# Nanobody swaps against ribosomal protein uS11

The target was small ribosomal subunit protein uS11 from Liberibacter.

Target sequence: MPKVEPVRIRNRERKNITSGIAYIESTFNNTRITITDVHGNTIAWSSPKVVGFSGSRKNSPFAAQVATEDCSKKAQAHGMSLLEVKVTGLGAGRDSAMRALRAIGFVIVSIRDITMIAHNGCRPRKRRRI

Starting nanobody, numbered sequentially along the chain: QVQLQESGGGLVQAGGSLRLSCAASGGISSFSAMAWFRQAPGKAREFAAGIILDMDYTDYEDSVKGRFTISRDNAKNTMYLQMNSLKPEDTAVYYCAAIPKSSRFYSRLPEDYNYWGKGTQVTVSS

Nothing was measured: the structures were predicted, and each effect was judged by a computed interface score.

## Round 1: F105W/R108G

In the binder's CDR3, F105 lay against target S110, I111 and R112, while R108 shared a backbone hydrogen bond with target V109. The variant scored far below the starting design and was dropped. It had no reliable placement on the target. Tryptophan may have been too bulky, or glycine may have loosened the bonded backbone.

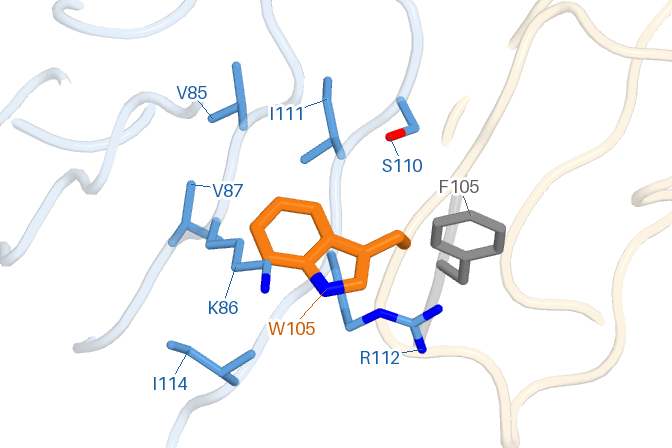
F105W on the earlier pose near target S110, I111 and R112, with the old side chain gray, the new one orange and target residues blue. Each close-up shows one of several predicted models, with close polar atoms joined by dashes; the text goes by what most predictions agree on, which may be fewer bonds.

## Round 2: Y57R/R104Y

CDR2 residue Y57 rested on target R102 and I111. In CDR3, R104 held target D113 through packing, a salt bridge and a backbone hydrogen bond, and also bonded to the backbone of target T115. Predicted affinity decreased sharply, so the starting design stayed. No dependable complex emerged. Losing the salt bridge or putting a positive charge beside target R102 could each have been responsible.

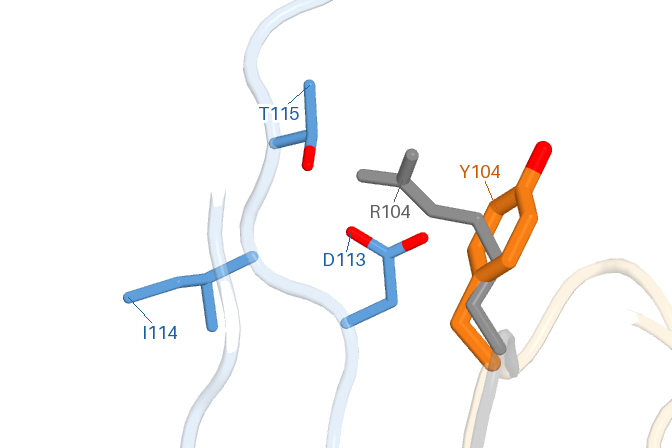
R104Y on the earlier pose, beside target D113 and T115.

## Round 3: Y106F/R108G

CDR3 residue Y106 packed against target I111 and bonded to it backbone to backbone, while R108 made its backbone bond to target V109. By the score, the pair was far inferior and was discarded. Its position on the target was uncertain. R108G had now appeared in two large losses, suggesting that this stretch tolerated flexibility poorly.

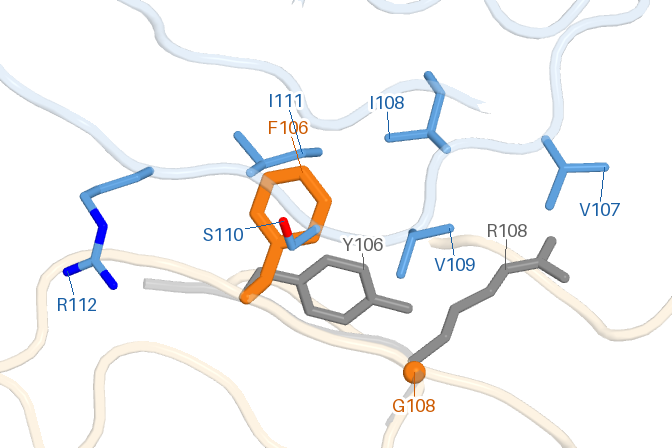
Y106F/R108G on the earlier pose, along target V109 to I111.

## Round 4: L53P/T58I

Both swaps were in CDR2, where L53 had no consistent target contact and T58 only grazed target R102. This variant scored above the start and became the working design. P53 made no lasting contact either, but the I58 backbone hydrogen-bonded to target R102, and binder R104 gained packing against target I117. Proline and isoleucine both restrict backbone motion, so either may have steadied the loop.

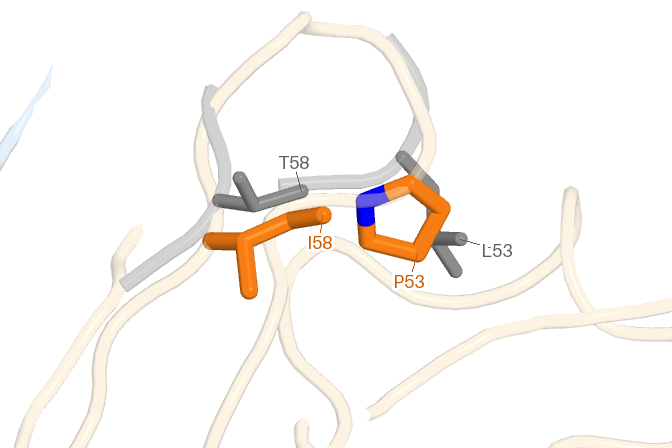
L53P/T58I, with no target residue close enough to be drawn.

## Round 5: S103D/Y106F

In CDR3, S103 brushed target R112, and Y106 packed against and bonded to target I111. Predicted affinity decreased, and neither swap was kept. F106 preserved both interactions, while D103 still only brushed the arginine, forming no salt bridge despite its opposite charge. The contacts did not explain the loss.

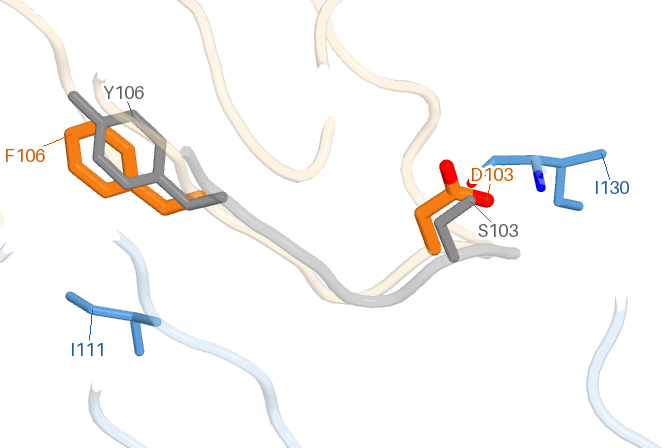
S103D/Y106F, with target I111 and I130.

## Round 6: R104G/Y106F

Binder R104 engaged target D113, T115 and I117, and Y106 sat on target I111. The result scored far below the working design and was set aside. No trustworthy pose was found. Since Y106F had allowed a pose in round 5, the likelier cause was glycine, which removed the salt bridge and freed the backbone.

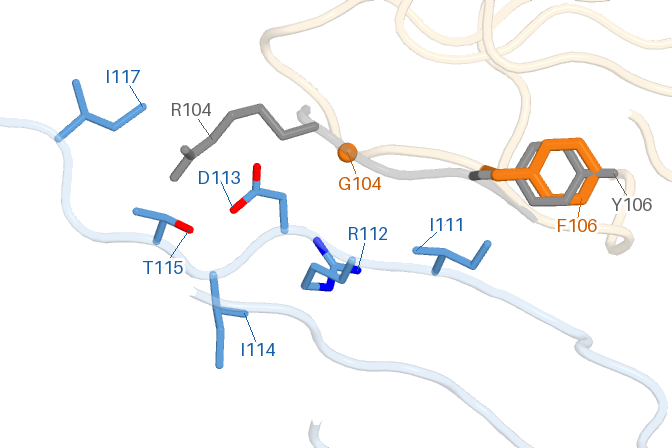
R104G/Y106F on the earlier pose, near target I111, D113, T115 and I117.

## Round 7: I58T/Y106I

Binder I58, whose backbone bonded to target R102, reverted to threonine, and Y106 gave up its ring at target I111. The variant was much inferior by the score and was rejected. Its binding mode was unresolved. The starting design had formed an interface with T58, so suspicion fell mainly on replacing a flat ring with a branched side chain.

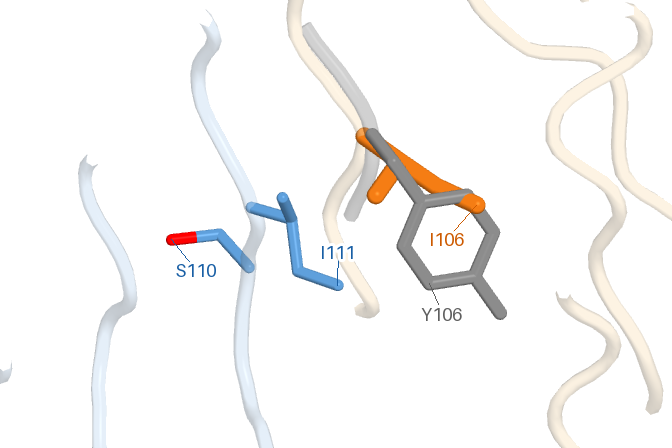
Y106I beside target S110 and I111.

## Round 8: Y57F/Y106P

Binder Y57 lay against target R102 and I111 and by now also hydrogen-bonded to that arginine. Y106 was paired with the backbone of target I111. A steep decrease in predicted affinity left the working design unchanged. The variant could not be placed reliably. Proline has neither an aromatic ring nor an amide hydrogen, so it plausibly disrupted both packing and backbone pairing.

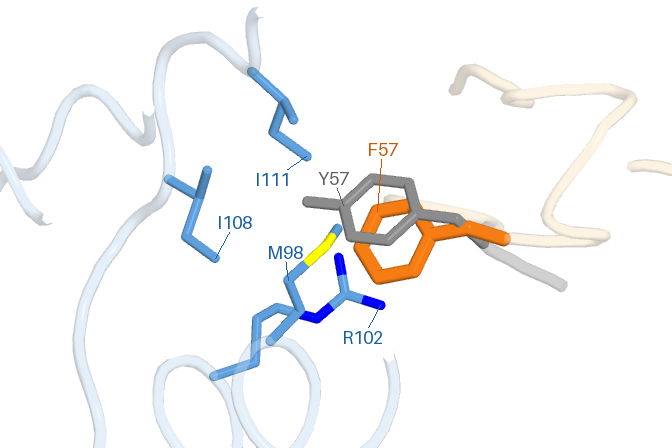
Y57F on the earlier pose, near target M98, R102, I108 and I111.

## Round 9: S107I/R108I

CDR3 residue S107 lightly touched target V109 and S110, while R108 both bonded to and leaned on target V109. This pair scored far lower and was not retained. No credible complex was predicted. Two adjacent branched side chains may have crowded the loop where it met the target's strand.

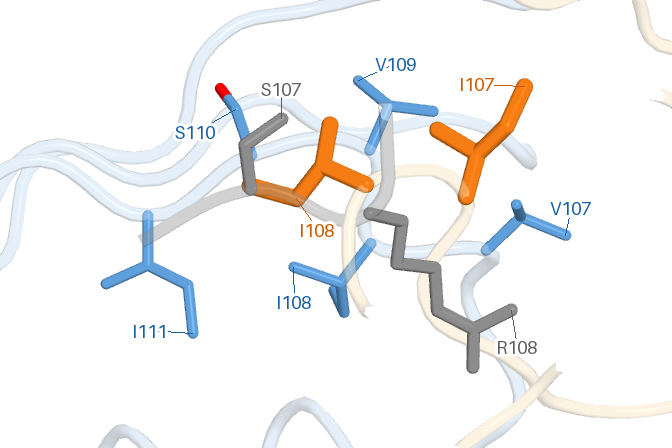
S107I/R108I along target V107 to I111.

## Round 10: R104N/Y106F

The binder's R104 supplied the salt bridge to target D113, and its Y106 contacted target I111. Predicted affinity fell a long way, and the swaps were dropped. The pose was again uncertain. Asparagine can hydrogen-bond but is short and neutral. Together with the tyrosine and glycine variants, this suggested that position 104 needed arginine's reach and charge.

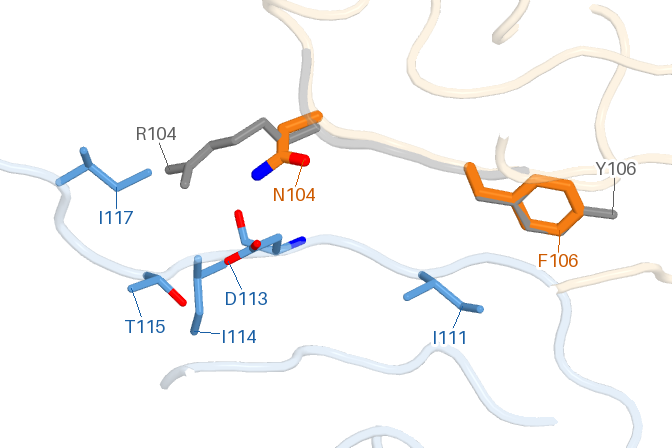
R104N/Y106F on the earlier pose, near target I111, D113, T115 and I117.

## Round 11: D59N/R108Y

CDR2 residue D59 skimmed target R102 and I108, and binder R108 lay along target V109. The score put this variant far below the working design, which stayed. It gave no dependable placement. Neutralizing D59 may have removed a weak attraction to target R102, or tyrosine may have fitted poorly where arginine's flexible chain had been.

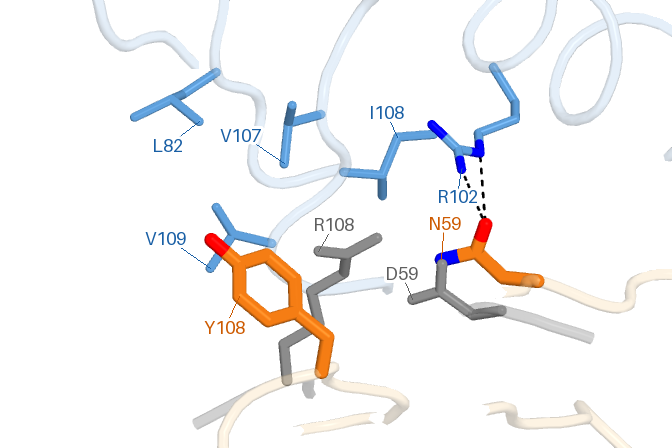
D59N/R108Y near target R102, I108 and V109.

## Round 12: Y57F/L109F

Binder Y57 packed against target R102 and I111 and hydrogen-bonded to the former, while CDR3 residue L109 touched target V109. The variant was superior by the score, and both swaps entered the working design.

F57 kept the packing without the hydrogen bond, F109 stayed on target V109, and binder R104 lost contact with target I117. The larger ring at 109 may have covered the valine better, though neither swap was tested alone. The hydroxyl at 57 appeared dispensable, pointing to Y106P as the main problem in round 8.

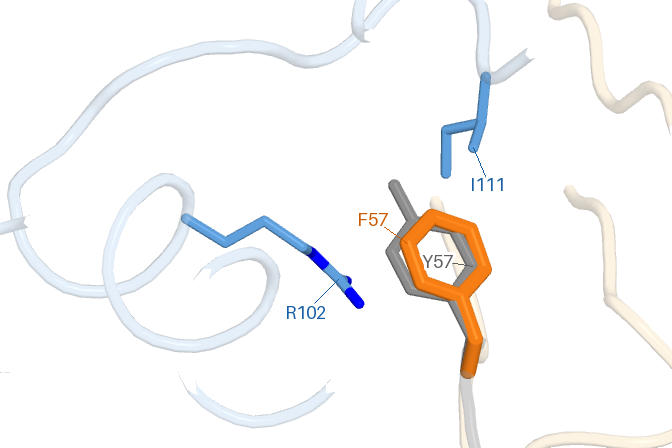
Y57F near target R102 and I111, with the old binder laid onto the new pose.

## Round 13: I52L/N114D

CDR2 residue I52 made only glancing contact with target I111, and CDR3 residue N114 had no steady partner. Predicted affinity increased, and the pair was carried forward.

The pose shifted, with L52 now packed against target I111 and binder M55 reaching target V87 and R94. D114 had no steady partner either. Better nonpolar packing may have outweighed a new close approach between two negative charges, binder D56 and target D95, although an indirect effect of D114 remained possible.

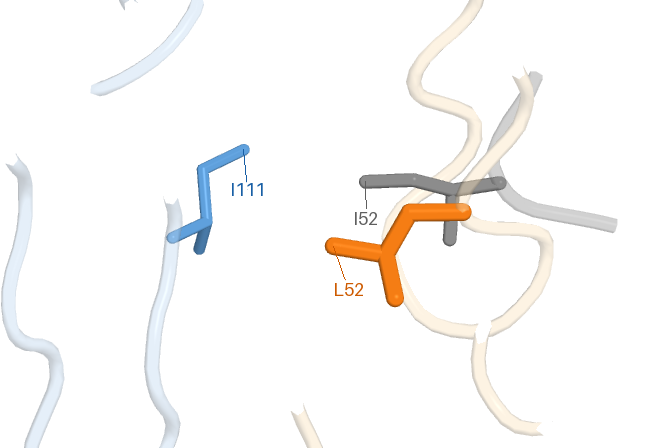
I52L beside target I111.

## Round 14: F57G/F105N

Binder F57 now nestled among target M98, R102, I108 and I111, while F105 covered target S110 to R112. The variant scored far below the working design and was abandoned. It adopted a different pose, with G57 grazing target F62 and N105 packing against and hydrogen-bonding to target E69. Removing both rings probably left too little nonpolar surface to hold the original site.

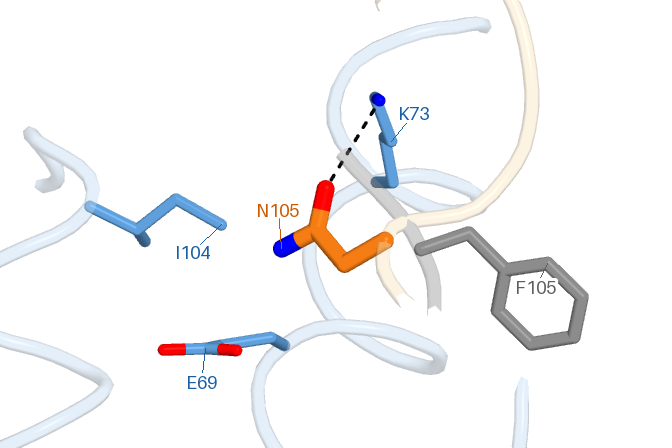
F105N near target E69, K73 and I104, with the old binder laid onto the new pose.

## Round 15: Y106L/S107V

Binder Y106 still bonded to and packed against target I111, and S107 lightly met target V109 and S110. Far inferior by the score, this pair was not kept. No reliable pose resulted. Hydrophobicity alone may not have sufficed at 106, or position 107 may have needed a small polar residue.

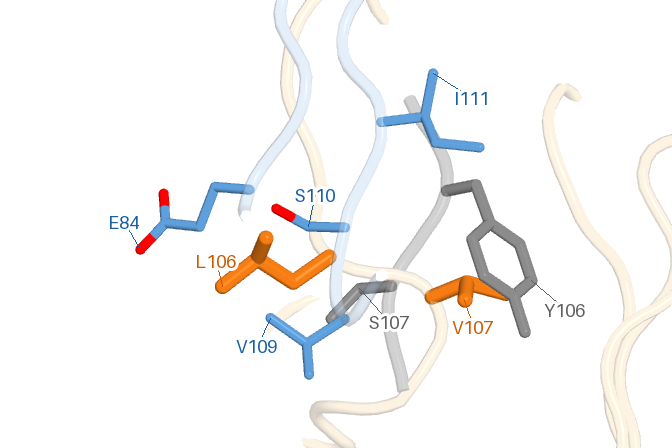
Y106L/S107V on the earlier pose, near target V109, S110 and I111.

## Round 16: Y106S/R108Y

Binder Y106 and R108 made backbone bonds and packing contacts with target I111 and V109, respectively. Predicted affinity decreased greatly, and the working design stood. The complex was left unresolved. Both new residues could in principle make the same backbone bonds, so the original side chains had probably helped hold the loop in register.

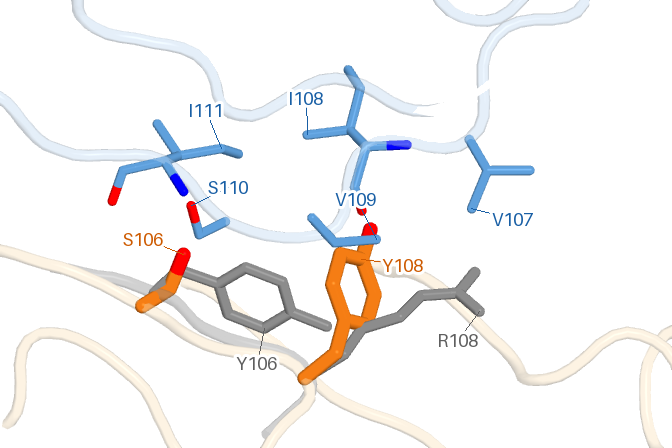
Y106S/R108Y on the earlier pose, along target V109 to I111.

## The final design

The best design came from round 13 and carried I52L/L53P/Y57F/T58I/L109F/N114D. It scored far above the start, and its interface was predicted with confidence.

Final sequence: QVQLQESGGGLVQAGGSLRLSCAASGGISSFSAMAWFRQAPGKAREFAAGILPDMDFIDYEDSVKGRFTISRDNAKNTMYLQMNSLKPEDTAVYYCAAIPKSSRFYSRFPEDYDYWGKGTQVTVSS

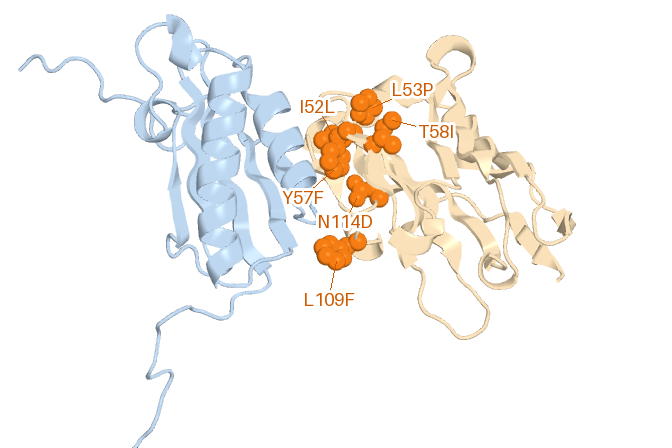
The whole final complex, with the target pale blue, the binder pale orange and side chains that differ from the start as orange spheres.

## What the target wanted from a binder

The predictions favored a CDR3 running along the target's strand edge, with binder residues 104, 106 and 108 bonded backbone to backbone with target D113, I111 and V109. The preferred side chains were a long, positive arginine at 104 for the salt bridge, phenylalanine at 105, tyrosine at 106, a small serine at 107 and arginine at 108. Every variant altering binder positions 104 to 108 scored lower, though each carried two swaps, leaving individual costs uncertain. Next to this stretch, a ring at 109 suited target V109.

In CDR2, the predictions favored nonpolar packing around target I111 and the neighboring helix: leucine at 52, methionine at 55 and an aromatic ring at 57, with no need for a hydroxyl. P53 and I58 may have supported that loop, whose backbone bonded to target R102.

The changes to avoid, by these predictions, were losing the charge opposite target D113, removing the aromatic rings, and putting glycine, proline or branched side chains into the paired stretch of CDR3. The gains came from adjusting the residues around that stretch while leaving it intact.